# Designing a nanobody against a Lentilactobacillus RNA-binding protein

The target is an RNA-binding protein from Lentilactobacillus: MELKGKQRRLLKSKANRMKPIFSVGKNGLSEVWLEEVTNAIEKRELMKINILQNADVSTDDVRNYIEKNSDIMAIQVIGRNLVLFKQAGDPDNRNVSVEVTSI

The starting binder is a nanobody, numbered sequentially along its chain: QVQLVESGGGLVQAEGSLRLSCLVSGDYESTNAMGWYRQAPGKQREFVARIRSESDIKYADSVRGRFTISKDNSKKTLYLQMGSLQPEDTAVYYCRLYGSKSYWGQGTQVTVSS

This is the structural model for those sequences.
Amino acid sequence: MELKGKQRRLLKSKANRMKPIFSVGKNGLSEVWLEEVTNAIEKRELMKINILQNADVSTDDVRNYIEKNSDIMAIQVIGRNLVLFKQAGDPDNRNVSVEVTSI
Amino acid sequence: QVQLVESGGGLVQAEGSLRLSCLVSGDYESTNAMGWYRQAPGKQREFVARIRSESDIKYADSVRGRFTISKDNSKKTLYLQMGSLQPEDTAVYYCRLYGSKSYWGQGTQVTVSS
Repeated sequence: MELKGKQRRLLKSKANRMKPIFSVGKNGLSEVWLEEVTNAIEKRELMKINILQNADVSTDDVRNYIEKNSDIMAIQVIGRNLVLFKQAGDPDNRNVSVEVTSI
Repeated sequence: QVQLVESGGGLVQAEGSLRLSCLVSGDYESTNAMGWYRQAPGKQREFVARIRSESDIKYADSVRGRFTISKDNSKKTLYLQMGSLQPEDTAVYYCRLYGSKSYWGQGTQVTVSS
């Protein structure tokens, strides 16, 4: 799925008041962790994650790992937070992505 | 059910070129990203490249500038054009279809001799 500039701005606006629901800590990045993130975003389509201060990976490392190894898009970096988007595979879970593609 | 079948691997001399193909069959969305990974003997599988669209491509640093990923949705085929091949590129190359569920091919062997 490709996103245009105005679609990205809509996603950023929707994410502005969201609180992080996953964290990256000392244990770092793994396939198991990414599977959990993928399962969560499949239902939410848009969510925020946090990179804890004690993590051995940078925010950019996390963004690159996600974008290389999944169909998840990193929409925005805000300090130690990432805003993530993925259109749900199940049409019944498509809410944010339906609104996004309507503009 | 989705199936991925890689082809085009083989033995090539250093500095040579190969083009890998991955044919996708079954029920999938053409908007899903696809990618290539590789695994050398005794090593973990590593990322090579992925494409979401012609304007959204990522490469591993080790292959940037030498490899080109592309896809042809009308032929349901993912490609990897590999140039300036080195012995370090020797591996089994796997095709991947991203999505809520990932699908993997069986792999195709690429061997680069010095």

Every structure and every effect on binding here is computed, and none is measured.

1. Is it true, as one might suppose, that the S100K variant binds the target more poorly than the starting design? Yes, it is predicted to bind far more poorly. S100, in the binder's CDR3 loop, rests against E42 on a target helix. Lysine might seem a natural partner for that glutamate, yet the variant cannot be placed reliably on the target. Perhaps the site has no room for so long a side chain.

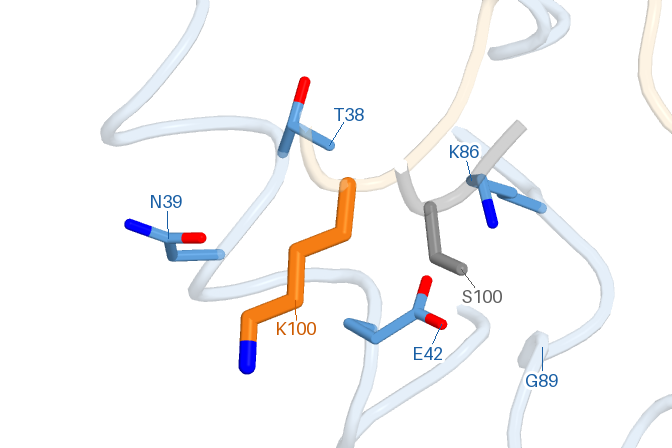
S100K beside target T38, E42 and K86, with the old side chain in gray, the new one in orange and target residues in blue. Only one of the repeated predictions is pictured each time, with dashes for its possible hydrogen bonds; the description keeps to bonds found in a majority of the models.

2. Does the Y98N variant bind less or more avidly than the running best? Far less avidly, by prediction. Y98 in CDR3 hydrogen-bonds to the backbone of target K68 and lies across N69, S70 and D71, where a helix gives way to a loop. With asparagine, the binding arrangement becomes uncertain. Its amide can make hydrogen bonds, but probably cannot match the ring's reach or surface.

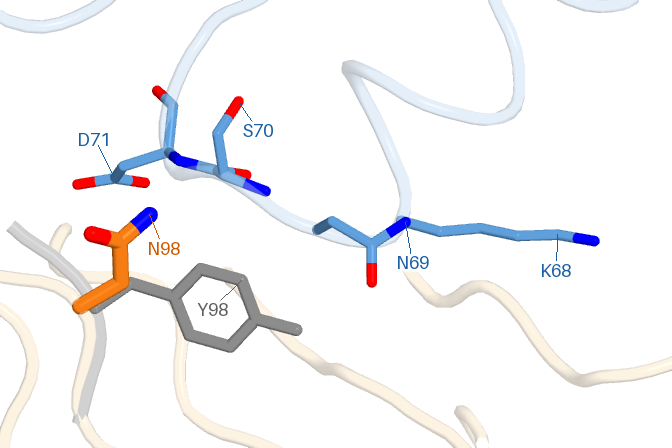
Y98N, overlaid on the earlier design's pose, with target K68, N69, S70 and D71.

3. Is K58I likely to hurt the interaction? No, it is predicted to help, and this variant becomes the running best. K58 in CDR2 lies against target E67 and forms a salt bridge with it. Isoleucine gives up the charge but nestles against both E67 and K68, while binder R52 picks up a salt bridge to E67. Charged side chains have hydrocarbon stems, which may explain why a nonpolar neighbour suits this helix.

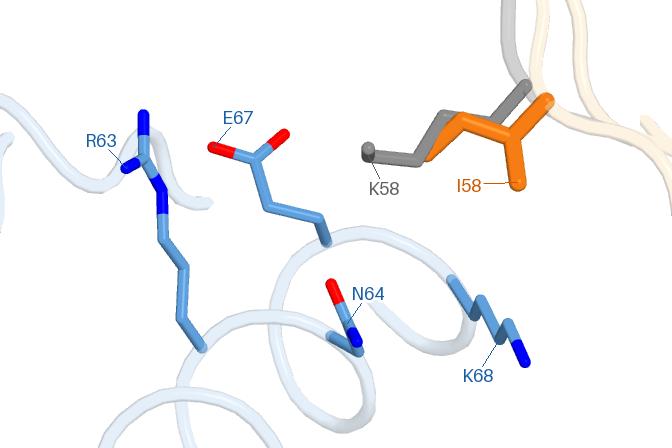
K58I with target R63, N64, E67 and K68.

4. Should we worry that R96H might damage binding? Yes, binding is predicted to worsen, so arginine stays. R96 in CDR3 donates a hydrogen bond to the backbone of target N69, whereas histidine keeps no lasting contact, probably because it is too short. Binder R52 gains a hydrogen bond to the backbone of target S70, which apparently does not compensate.

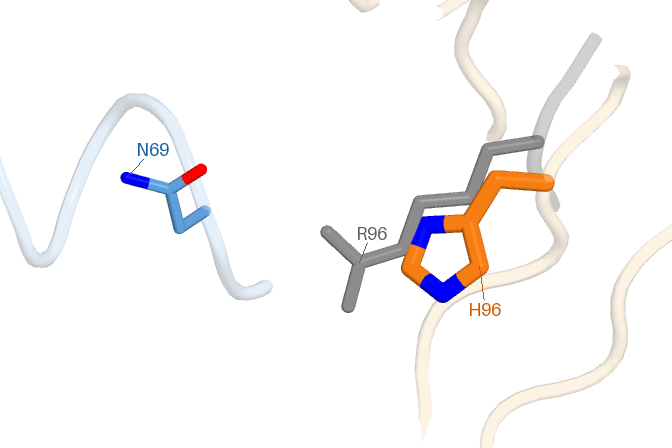
R96H with target N69.

5. Would R52G compromise the binder's hold on the target? Very likely: the predicted hold is far weaker. In the running best, R52 of CDR2 pairs with target E67 and hydrogen-bonds to the backbone of I72. Glycine removes the side chain responsible and may also loosen the loop. No dependable model of the complex emerges, which suggests that this arginine helps anchor the binder.

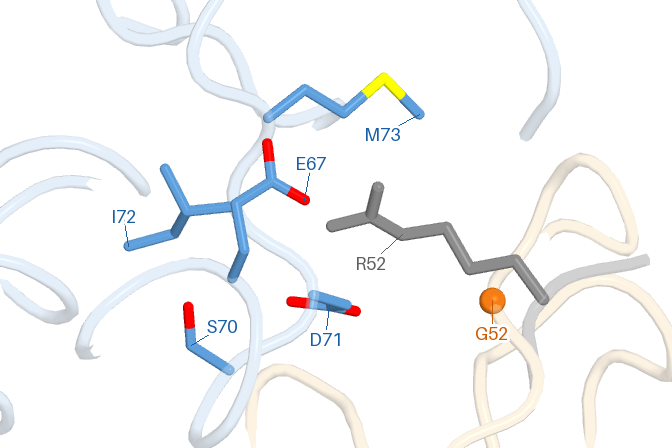
R52G, overlaid on the earlier design's pose, with target E67, D71, I72 and M73.

6. What does A33V do to binding? It brings a predicted improvement, and joins K58I in the running best. A33 in CDR1 makes no consistent contact, but valine reaches target D71, plausibly filling a small gap. Binder T31 also settles against target M1, and binder R52 trades its bonds with target E67 and I72 for a hydrogen bond to the D71 backbone. The benefit may come from valine's own contact, these adjustments, or both.

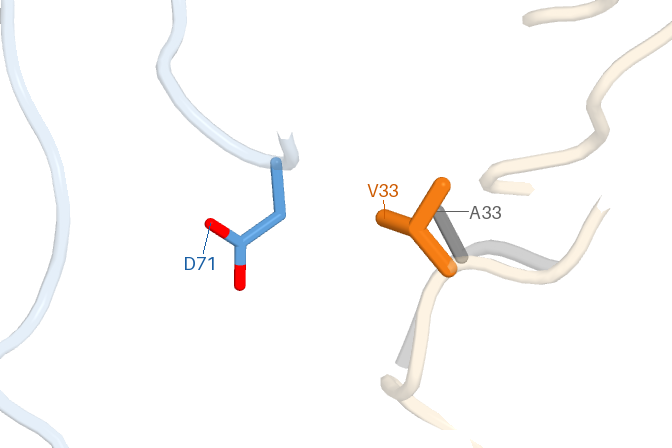
A33V with target D71.

7. Suppose a colleague expects R52Y to bind more poorly than the running best: do the predictions agree? They do, and by a wide margin. R52 now bonds to the backbone of target D71 and leans on M73. With tyrosine, the binder finds no well-defined seat on the target. Bulk alone seems insufficient, since a rigid, neutral ring cannot mimic a flexible chain with a charged tip.

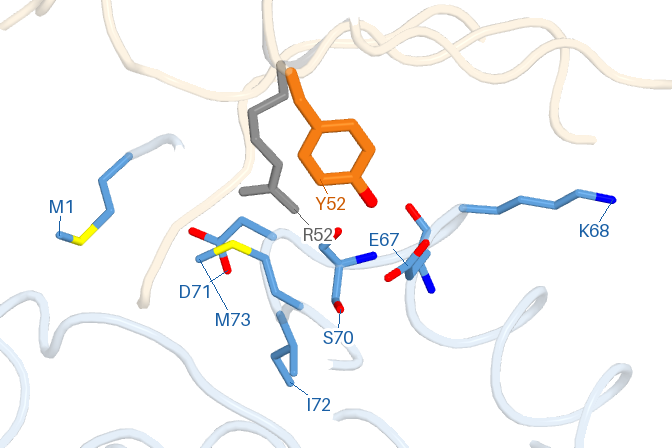
R52Y, overlaid on the earlier design's pose, with target M1, E67, D71, I72 and M73.

8. Will the G99I variant hold the target more tightly or less? Much less tightly, the computation says. G99 in CDR3 only grazes target T38, D71 and K86, and isoleucine merely brushes D71 and K86. Meanwhile binder T31 loses its packing against target M1, and binder R52 moves its hydrogen bond from the backbone of target D71 to that of I72. These changes hardly explain so large a loss; the loop may need a shape that glycine adopts more easily.

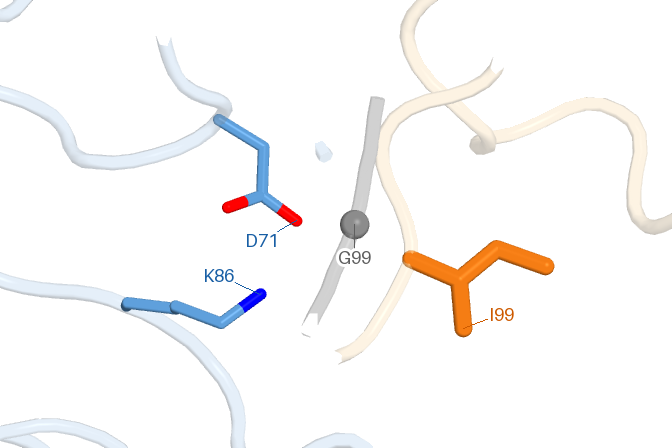
G99I with target D71 and K86.

9. Is G99E, at the same position, likely to harm the interaction? Yes, it is predicted to, though less severely than isoleucine. Of glycine's glancing contacts, glutamate retains only the one with target D71. Repulsion from that aspartate is conceivable, but would not account for the previous round. A need for glycine's small size or backbone freedom fits both results, and G99 stays.

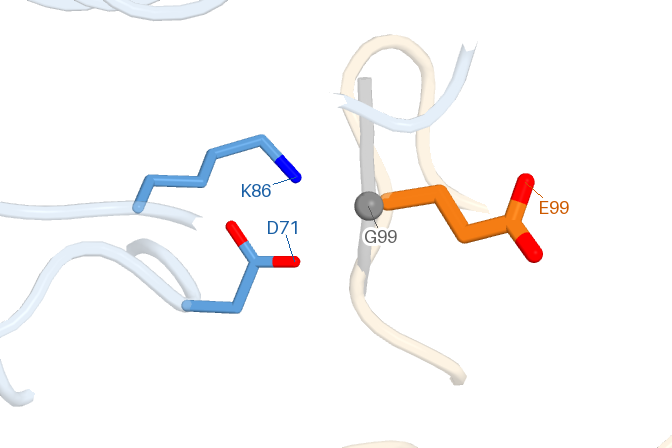
G99E with target D71 and K86.

10. Is there reason to fear that V33L spoils binding? Yes, predicted binding declines, and valine is kept. Leucine still sits against target D71, but binder R52 loses its hydrogen bond to that residue and binder Y98 no longer lies against it. The packing of binder T31 with target M1 goes too. Size seems to matter here: alanine falls short, valine fits, and leucine may crowd its neighbours.

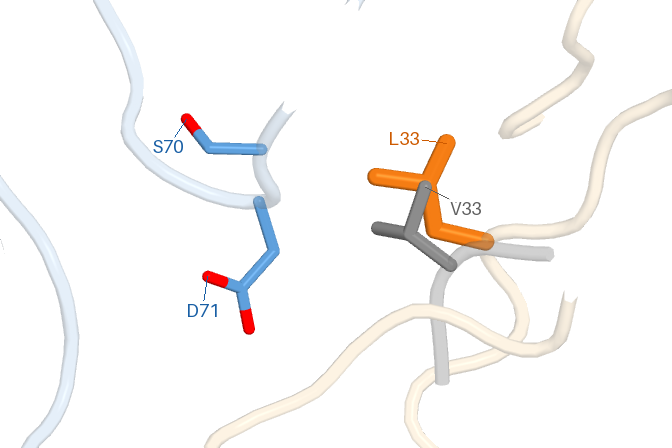
V33L with target S70 and D71.

11. Would R96S loosen the binder's grip? Yes, the modelled grip is far weaker. Serine loses arginine's hydrogen bond to the backbone of target N69 and finds no stable substitute. The hydrogen bonds from binder Y98 to target K68 and from binder S100 to target E42 also disappear. Binder E29 gains a salt bridge to target R94, and the backbone of binder G99 bonds to target K86, without rescuing the design. As with histidine, lack of reach is a plausible cause.

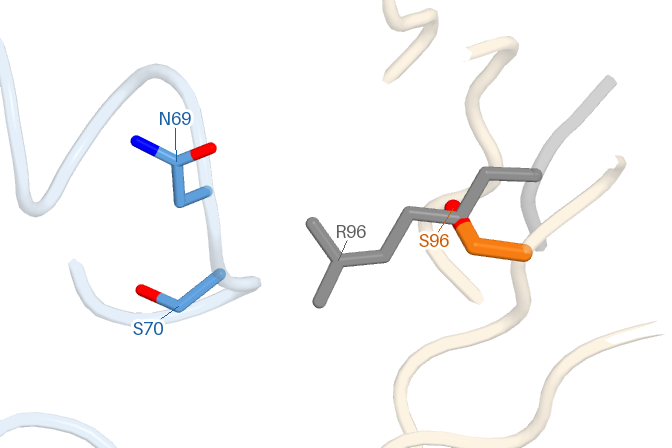
R96S with target N69 and S70.

12. What is the outcome of S55N? No meaningful shift in predicted binding, so the running best stands. S55 in CDR2 hydrogen-bonds to target E2, while asparagine only skims it. This bond appears to be worth little, perhaps because water can take its place near the end of the target chain.

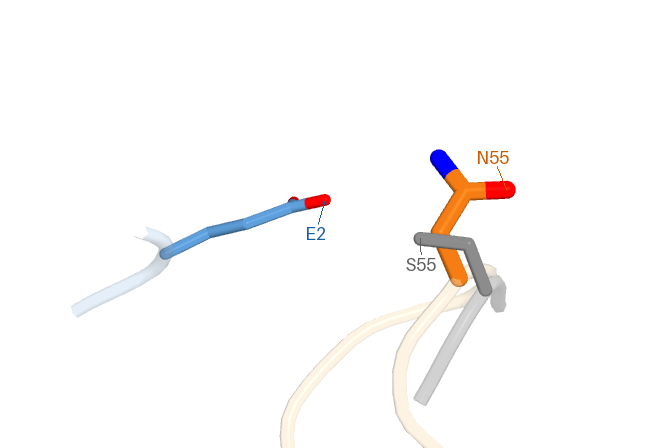
S55N with target E2.

13. Is it true that R52K, which keeps the positive charge, binds more poorly than the running best? Yes, it is predicted to bind more poorly. Arginine's bond to the backbone of target D71 and its close fit with M73 give way to faint contact with I72 and M73. Binder Y37 also loses its hydrogen bond to the backbone of target K68, and binder T31 its packing with target M1. Beyond charge, the site seems to need arginine's flat, hydrogen-bonding guanidinium group.

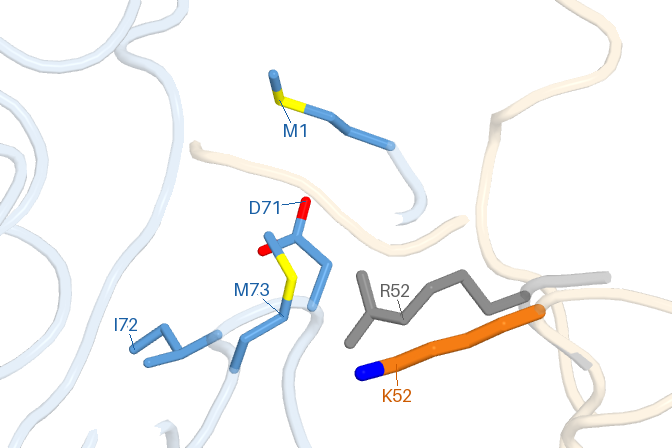
R52K with target M1, D71, I72 and M73.

14. And does R96K bind less or more avidly than the running best? About equally, by prediction, so the replacement is not carried forward. Lysine preserves the hydrogen bond to the backbone of target N69 that histidine and serine lose. Elsewhere, binder R50 comes to rest against target K68, while binder T31 eases away from target M1. A long, positively charged donor appears sufficient at position 96.

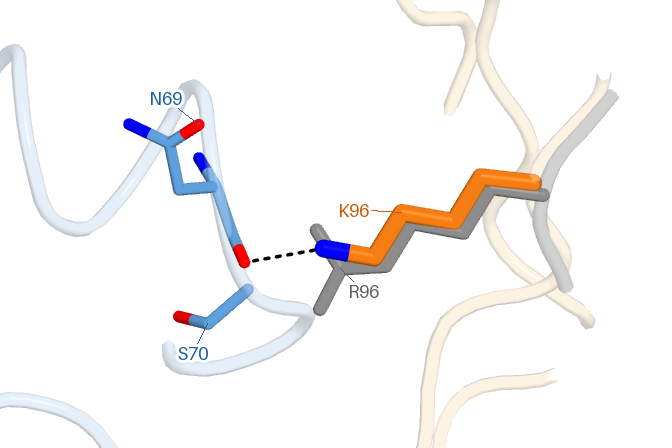
R96K with target N69 and S70.

15. Is T31S likely to hurt the interaction? No, it is expected to stay about the same, and threonine remains. T31 in CDR1 lies against target M1, whereas serine, a methyl group smaller, scarcely meets it. This packing seems to contribute little, so its loss is probably not what drives the declines in earlier rounds.

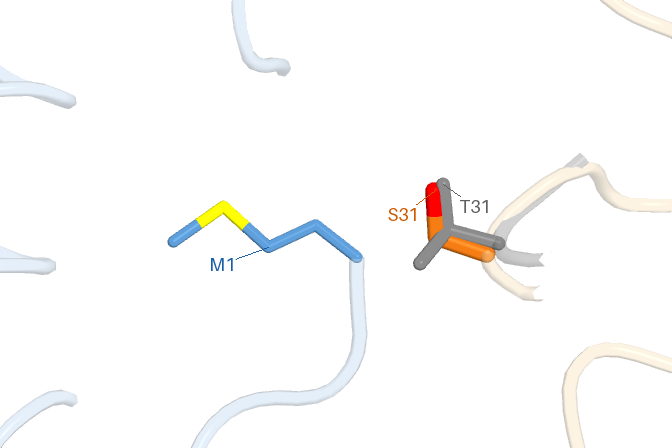
T31S with target M1.

16. Should we be concerned that R52S might wreck binding? Yes, binding is predicted to be far worse. Serine keeps neither the bond to the backbone of target D71 nor the contact with M73. The whole binder shifts on the target, and its T31 no longer rests on target M1. A short hydroxyl side chain presumably cannot span the distance that arginine covers.

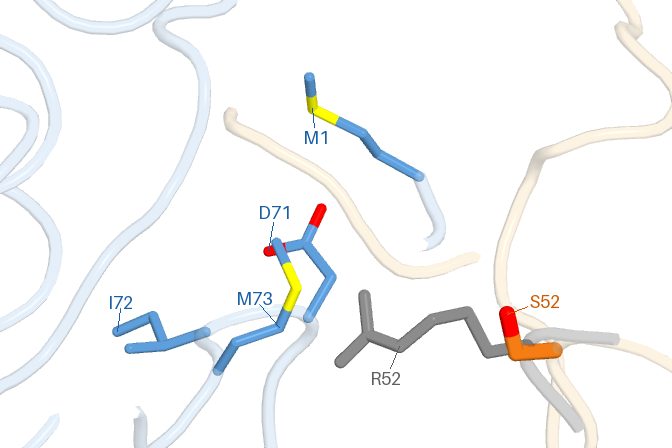
R52S with target M1, D71, I72 and M73.

17. Would T31K compromise the hold on the target? Unlikely: the predicted hold is about the same, and the running best is unchanged. Lysine exchanges threonine's contact with target M1 for a hydrogen bond to Q87, but brings its positive charge close to target R94. These effects may cancel or, as the serine variant suggests, the position may simply matter little.

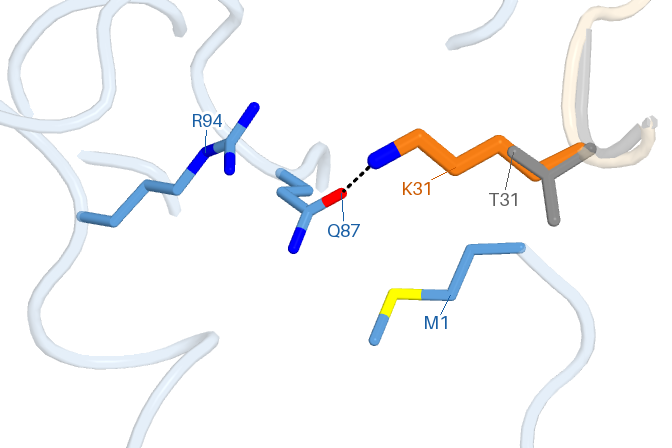
T31K with target M1, Q87 and R94.

18. What happens to binding with Y98S? A large predicted reduction. In the running best, Y98 spreads over target K68, N69, S70 and D71 and hydrogen-bonds to the K68 backbone. With serine, there is no trustworthy placement of the binder. Taken with the asparagine variant, this suggests that a small polar group cannot stand in for the broad ring and the hydroxyl at its tip.

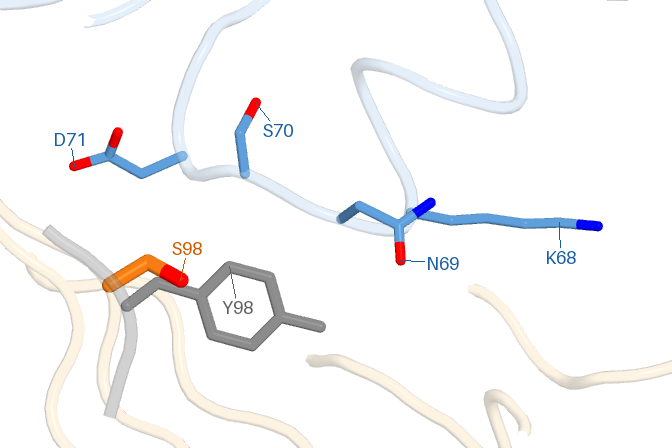
Y98S with target K68, N69, S70 and D71.

The best design overall carries K58I/A33V and is predicted to bind far better than the start, with a confidently modelled interface: QVQLVESGGGLVQAEGSLRLSCLVSGDYESTNVMGWYRQAPGKQREFVARIRSESDIIYADSVRGRFTISKDNSKKTLYLQMGSLQPEDTAVYYCRLYGSKSYWGQGTQVTVSS

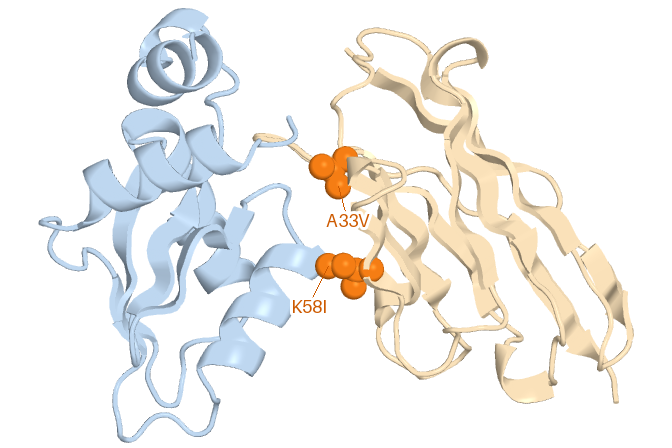
The whole final complex, with the target in pale blue, the binder in pale orange and the side chains changed by K58I/A33V as orange spheres.

So what does this target want from a binder? The predictions favor a grip on its stretch from E67 to M73, built from close packing and hydrogen bonds to the backbone. Binder positions 52, 96 and 98 appear to carry that grip. Position 52 prefers arginine to every alternative tried, even lysine. Position 96 wants a long, positive donor, either arginine or lysine, and position 98 favors tyrosine over small polar residues. Binder Y37, F47 and R50 also meet this stretch, and binder S53 bonds to target E2, but their importance is untested.

Around this core, the predictions favor nonpolar side chains of fitting size, even opposite charged residues: isoleucine at 58 against target E67 and K68, and valine at 33 against target D71. Binder positions 31 and 55 tolerate the replacements tried, without gain. The predictions argue against short side chains at 52, 96 or 98, enlarging V33 to leucine, giving G99 a bulky or acidic side chain, and putting lysine at 100, however inviting the nearby glutamate looks.